The target is the DUF2780 domain-containing protein from Corynebacterium.

Target sequence: MENILLGSQRPAVVSALTNVAHSVIESTGGITGMALKGGLKTATAVRDDIVPHAIDTLLPDLAAALEPYWNTYSAGGFAGSFGAYLAENSSSVTADLAAIADGYVEGHDIGALKKLYTSARNKGLEVLGKHLGELGDTLEKFA

Starting minibinder: DKIIELLEELIEAIENDDEEKAFELLEELIKLFKSRNPRFAKPFQDIKEIFSKGDFAGDDEKKWVTDVIISILEVFLEFLKKNQ

Predicted complex (target, then binder):
Amino acid sequence: MENILLGSQRPAVVSALTNVAHSVIESTGGITGMALKGGLKTATAVRDDIVPHAIDTLLPDLAAALEPYWNTYSAGGFAGSFGAYLAENSSSVTADLAAIADGYVEGHDIGALKKLYTSARNKGLEVLGKHLGELGDTLEKFA
Amino acid sequence: DKIIELLEELIEAIENDDEEKAFELLEELIKLFKSRNPRFAKPFQDIKEIFSKGDFAGDDEKKWVTDVIISILEVFLEFLKKNQ
């Protein structure tokens, strides 16, 4: 998985994951969804490439974190897609993704966007955890 | 600088749960953004809509949404101060 995601297809992977991020937030309803959409629109308004740039920067860590899940999934015995596998393991996968996102925020000077991340973090990760199916299925298309 | 002052007042009004003042400040900010930074007018219209709907599932959602909105305003405040 790592060699595919970080190889010649990396720009396409970053683009696809950017679309996943937007899709996840757009699918969230109610006042929570409005606030998440507002946060994303604001970040993009002040730094128009923030989402794809963050994804590209994090992609090596993401690939490394998902590699054990991919290796176990691809060894066989699971009847569903990779996305379904990640969803079945959502607690541990979400925790791993949270650590990666936290590391990005701590390791980069993003100014006031750090406070926006901190405020949105827990509900944003909860929403992502409900959409691991889309994440995993998207990544499996490159594999 | 006037937009910066209004943003600081808006953050304070939201922190104090002063909805009437917050709406007044939001409307003034939207007007100024339409003339000075049109790309920022829509986000502030969206913030105004969140307050007007006010259909929170409970105190936890209200607090979370309020914290996110304050953080959004602080992003704009930082951006404008750096581009003064």

All structures and changes in binding described here were computed, not measured.

## Variant 1: F56A

F56A removed an aromatic ring from binder helix 3 that had rested against target I31. The variant ranked about level with the starting design, which remained the running best. Alanine made no lasting contact, but binder A57 and E61 now reached target I31, which may have compensated.

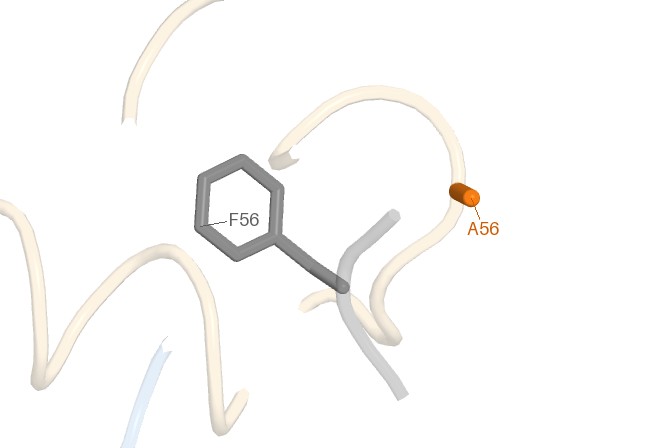
F56A, with the old side chain in gray overlaid on the new in orange; target residues, blue elsewhere, are too distant to appear. Here and below, any dashes link polar atoms that lie close in one sampled model; the description keeps to bonds found in a majority of the models.

## Variant 2: I72M

In binder helix 4, I72M replaced a residue lying over target G38, G39 and T42. The predicted effect was positive, and the edit was carried forward. Methionine kept those contacts and added target L116. Glycines leave a shallow hollow on a helix, and a longer, unbranched chain probably spanned this one better.

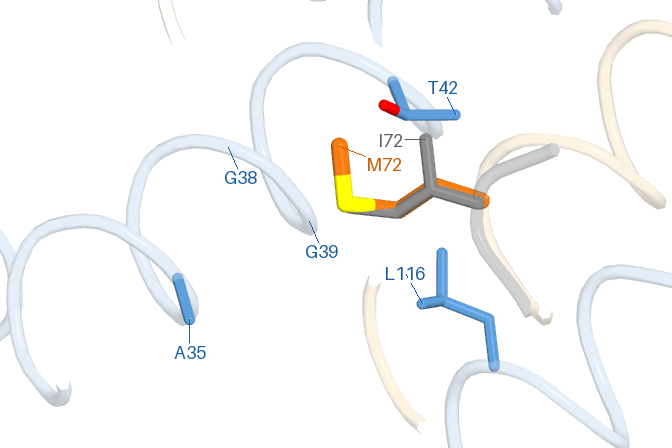
I72M beside target A35, G38, G39, T42 and L116.

## Variant 3: K42Y+S71A

Before K42Y+S71A, binder K42 in helix 3 sat against the like-charged target K41, while binder S71 in helix 4 touched target K115 and L116 and hydrogen bonded to target S119. The ranking hardly moved, and neither edit was kept. Tyrosine only grazed target K41, and alanine retained the packing without the hydrogen bond. Either both edits mattered little or they cancelled out.

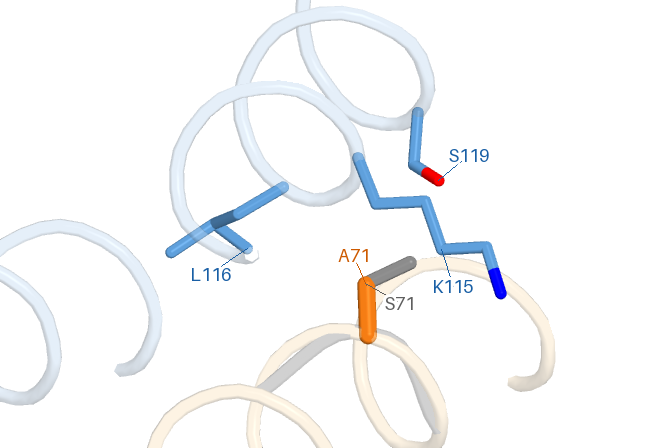
S71A beside target K115, L116 and S119.

## Variant 4: S71E+F76L

S71E+F76L changed the same serine along with binder F76, a helix 4 residue contacting target T42 and V46. The calculation disfavored the pair. Glutamate lost the bond to target S119, leucine lost target V46, and binder E74 lost its salt bridge to target K115. Either edit could have been responsible.

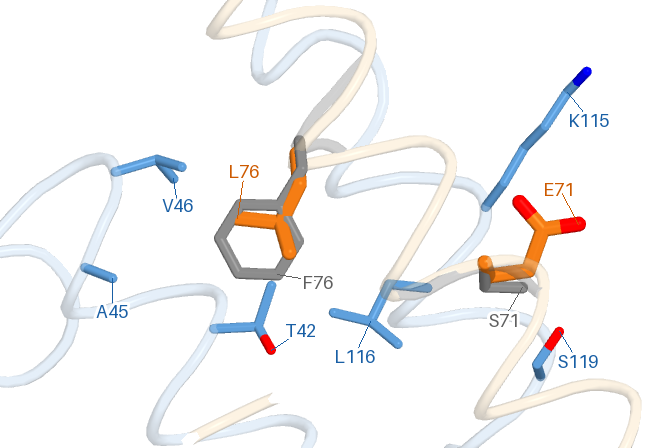
S71E+F76L with target T42, A45, V46, K115, L116 and S119.

## Variant 5: K42R

K42R exchanged the binder lysine next to target K41 for another positive residue. The predicted effect was neutral, so lysine stayed. Arginine still leaned on target K41 and found no new partner, apparently offering nothing extra.

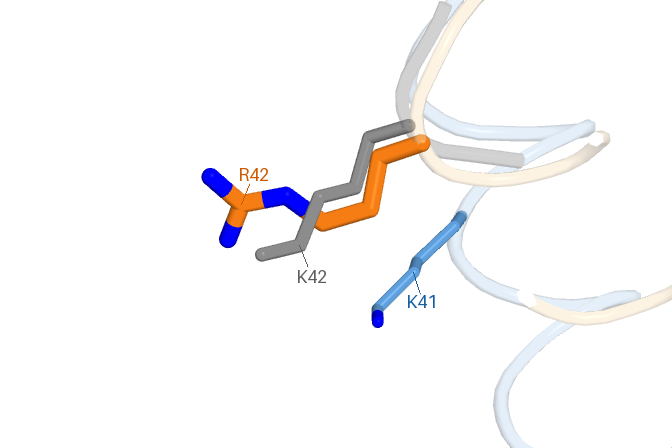
K42R beside target K41.

## Variant 6: P43N

P43N replaced a proline in binder helix 3 that touched target K41. It was predicted to stabilize the complex and joined the running best. Asparagine kept that contact, while binder R39 gained a salt bridge to target D48 and the charges of binder K42 and target K41 were no longer close. Proline constrains a helical backbone, so removing it may have let its neighbors settle better.

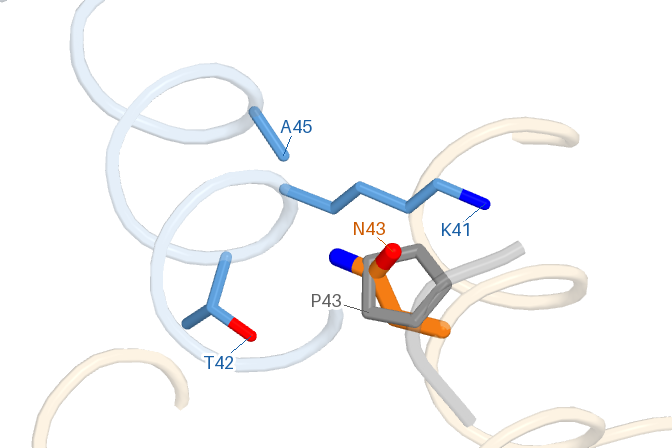
P43N with target K41, T42 and A45.

## Variant 7: R39Q+V65W

R39Q+V65W altered both contacting helices. Binder R39 had bonded to target D48 and the backbone of target T44, and binder V65 had touched target I31 and A35. The variant ranked far lower than the running best. Glutamine held no steady contact, tryptophan kept only target I31, and neighboring binder W64 lost target L36 and A120. Lost charge pairing and crowding were both plausible causes.

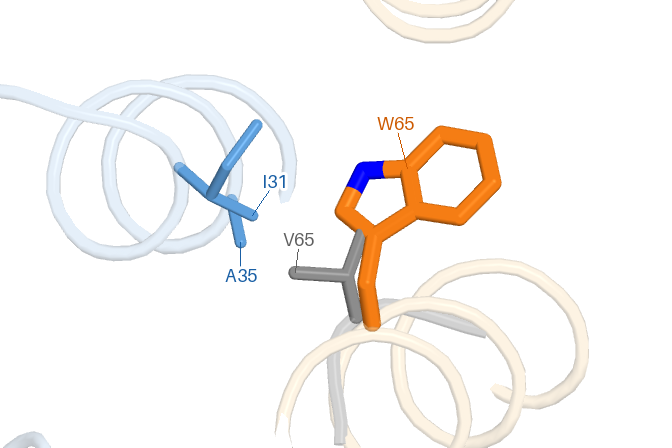
V65W beside target I31 and A35.

## Variant 8: I50L+F79I

I50L+F79I changed binder I50 in helix 3, which touched target M34, and binder F79 late in helix 4, which touched target V46. The calculation strongly favored the pair, and both edits were carried forward. Leucine covered target I31, M34 and A35, while isoleucine covered target A45 and V46. Both sites stayed hydrophobic, suggesting a better fit of shape, though the credit could not be divided.

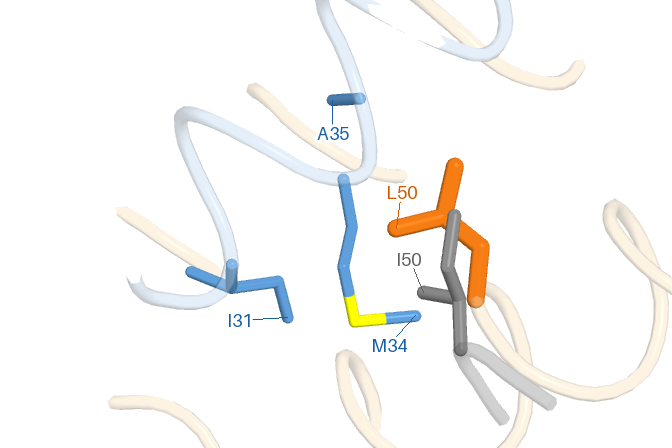
I50L against target I31, M34 and A35.

## Variant 9: D46N

D46N neutralized the helix 3 aspartate that formed a salt bridge with target K41. The predicted effect was strongly negative. Asparagine merely brushed that lysine. Because the two side chains are nearly the same size, the lost charge was the likely cause.

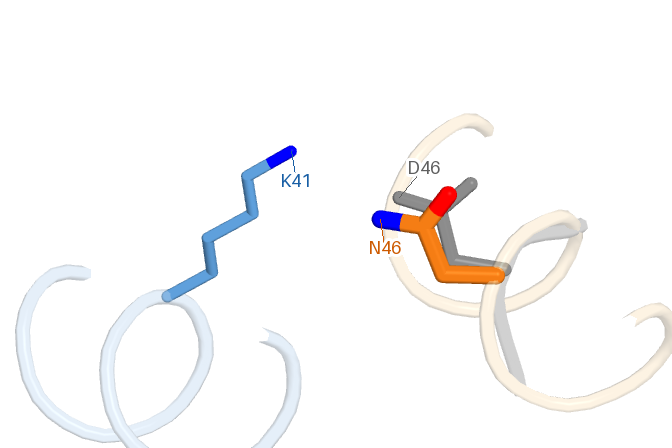
D46N beside target K41.

## Variant 10: W64T+V68L

W64T+V68L changed successive turns of helix 4. Binder W64 had contacted target T32, A35, L36 and K123 and hydrogen bonded to the backbone of target S119, a residue that binder V68 also touched. This variant ranked lower. Threonine scarcely reached target T32, although leucine added target A35 and A120. The extra packing apparently could not replace the indole ring.

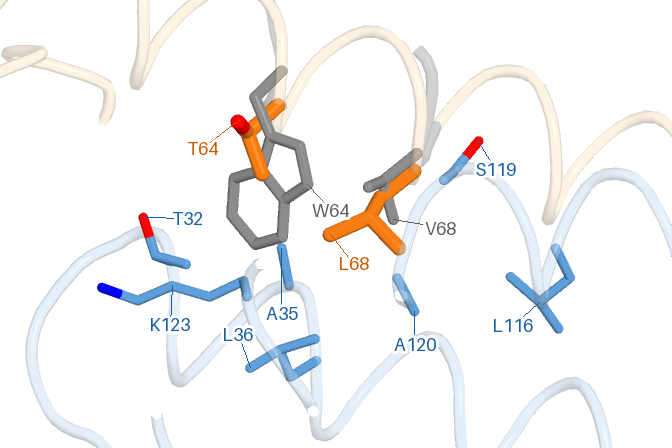
W64T+V68L among target T32, A35, L36, S119, A120 and K123.

## Variant 11: F76I

F76I removed the binder ring lying across target T42 and A45. It was predicted to destabilize the complex greatly. Isoleucine made only a glancing contact with target T42, probably because it was too short to cover this surface. That fitted the earlier loss with the pair containing F76L.

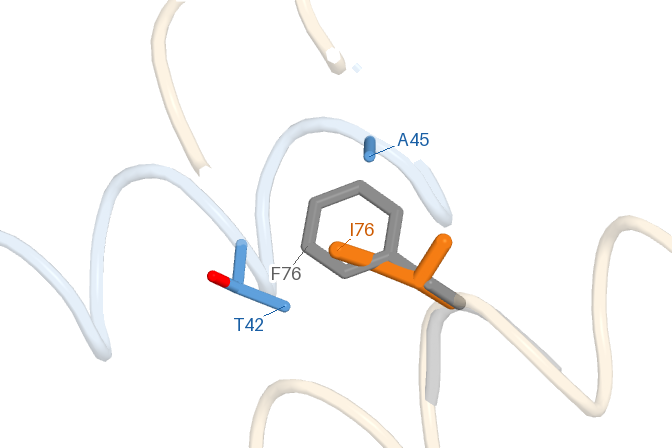
F76I beside target T42 and A45.

## Variant 12: W64D

W64D put a small acid in place of the binder tryptophan spanning target T32, A35, L36, S119 and K123. The calculation heavily disfavored it. Aspartate lost the backbone hydrogen bond and only skimmed target K123. The indole seemed valuable for offering both a broad nonpolar face and a hydrogen bond donor, which aspartate lacks.

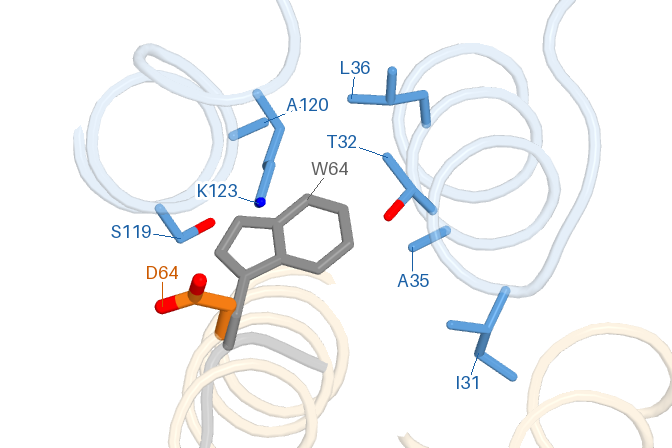
W64D with target T32, A35, L36, S119 and K123.

## Variant 13: F51Y+V65M

In F51Y+V65M, the helix 3 phenylalanine had no persistent target contact, and the helix 4 valine touched target I31. The pair ranked higher and became the running best. Tyrosine also stayed off the target and methionine kept the valine's contact, while binder K53 and W64 now met target I31 too. Closer packing there may have helped, but neither edit was tested alone.

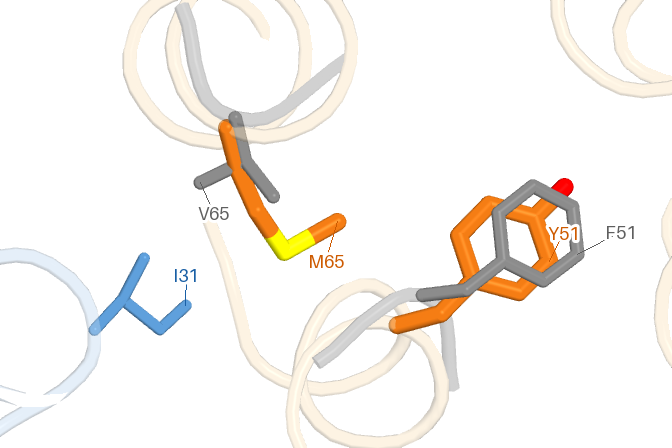
F51Y+V65M with target I31.

## Variant 14: L50I+E78Y

L50I+E78Y reverted the binder leucine covering target I31, M34 and A35. It also replaced binder E78 in helix 4, which touched target G111 and A112 and bonded to the latter's backbone. The predicted effect was negative. Isoleucine lost target I31, and tyrosine lost target G111 and the hydrogen bond. Either loss could have explained the drop.

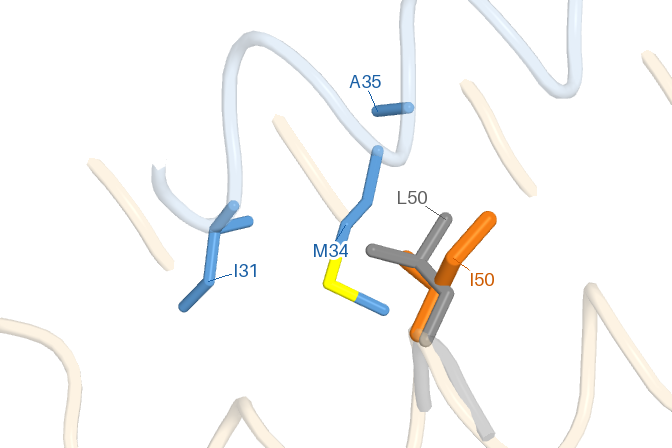
L50I against target I31, M34 and A35.

## Variant 15: S71G

S71G removed a binder side chain that touched target K115 and L116 and bonded to target S119 and the K115 backbone. The calculation showed no real preference, and serine stayed. Glycine made only faint contacts, but the backbone of binder D67 bonded to target S119, and binder W64 gained target L36 and A120, perhaps making up the difference.

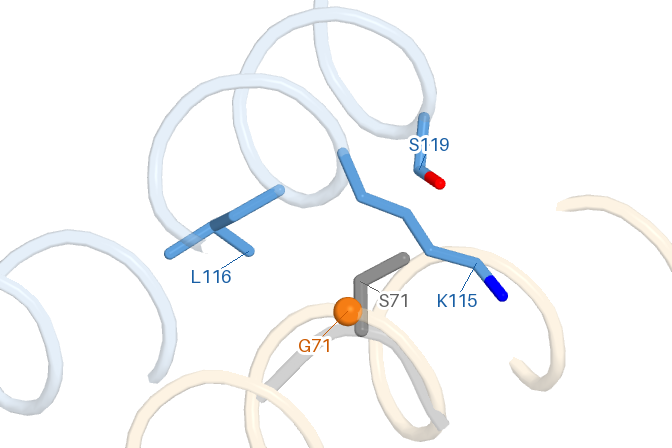
S71G beside target K115, L116 and S119.

## Variant 16: W64D

W64D recurred on the updated running best, where the tryptophan contacted target I31, T32, A35 and K123 and bonded to the backbone of target S119. It was predicted to destabilize the complex. Aspartate again hardly reached target K123, suggesting that the newer edits could not stand in for the ring.

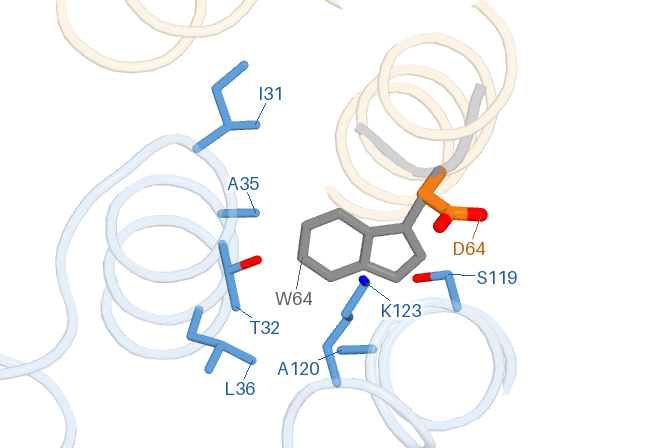
W64D with target I31, T32, A35, S119 and K123.

## Variant 17: K53A

K53A shortened a helix 3 lysine resting on target I31 and M34. The ranking was essentially unchanged, and the edit was not kept. Alanine still touched target M34, so the longer reach to target I31 appeared dispensable.

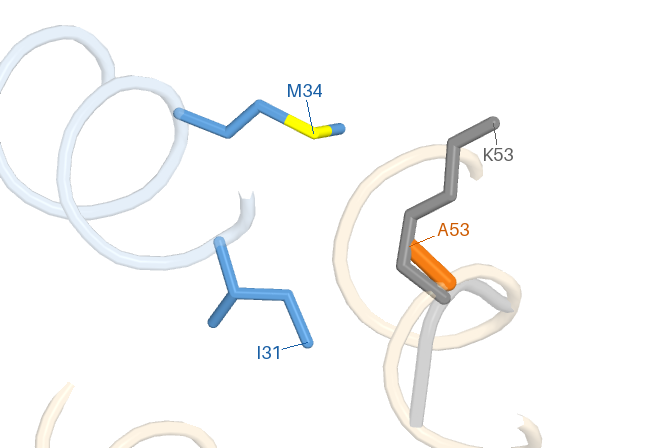
K53A beside target I31 and M34.

## Variant 18: W64D+S71G

W64D+S71G removed both the binder tryptophan, stretching from target I31 to K123, and the serine bonded to target K115 and S119. The combination was disfavored by the calculation. Aspartate now formed a salt bridge with target K123, and glycine grazed target L116 and S119. Since S71G alone was neutral, W64D was the likely cause, despite its new charge pair.

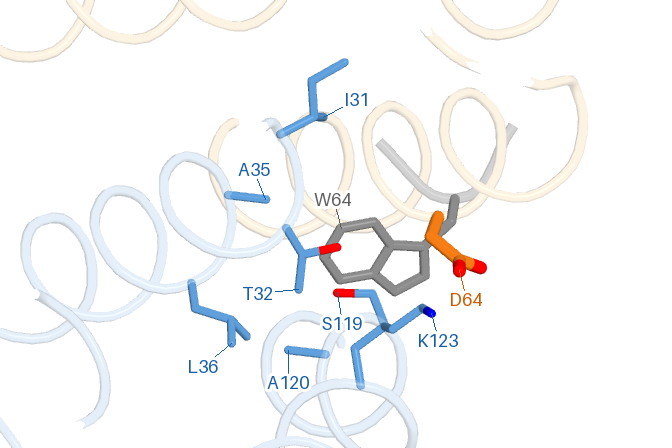
W64D among target I31, T32, A35, S119 and K123.

## The final design and what the predictions favored

The best design was variant 13, carrying P43N+I50L+F51Y+V65M+I72M+F79I. It ranked far higher than the start, and its interface was predicted with confidence.

Final sequence: DKIIELLEELIEAIENDDEEKAFELLEELIKLFKSRNPRFAKNFQDIKELYSKGDFAGDDEKKWMTDVIISMLEVFLEILKKNQ

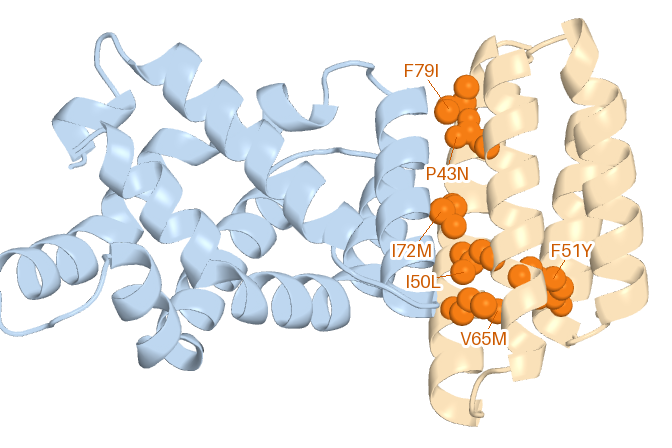
The final complex, with the target pale blue, the binder pale orange and side chains differing from the start as orange spheres.

The predictions favored a hydrophobic binder face on helices 3 and 4, supported by specific charge pairs. Single edits gave the clearest evidence: a broad indole at binder position 64, an aromatic ring at 76 over target T42 and A45, an acid at 46 facing target K41, methionine at 72 over the target's glycines, and asparagine in preference to proline at 43.

Paired edits gave less certain support to binder L50 and M65 around target I31, binder I79 on target A45 and V46, and binder Y51 away from the contact surface. The same caution applied to keeping binder R39 near target D48 and binder E78 at the backbone of target A112.

Binder positions 42, 53 and 56 tolerated the edits tried, and 71 tolerated smaller residues. The calculations argued against shrinking binder W64 or F76 and against neutralizing binder D46. More tentatively, they also argued against tryptophan at 65 and glutamate at 71.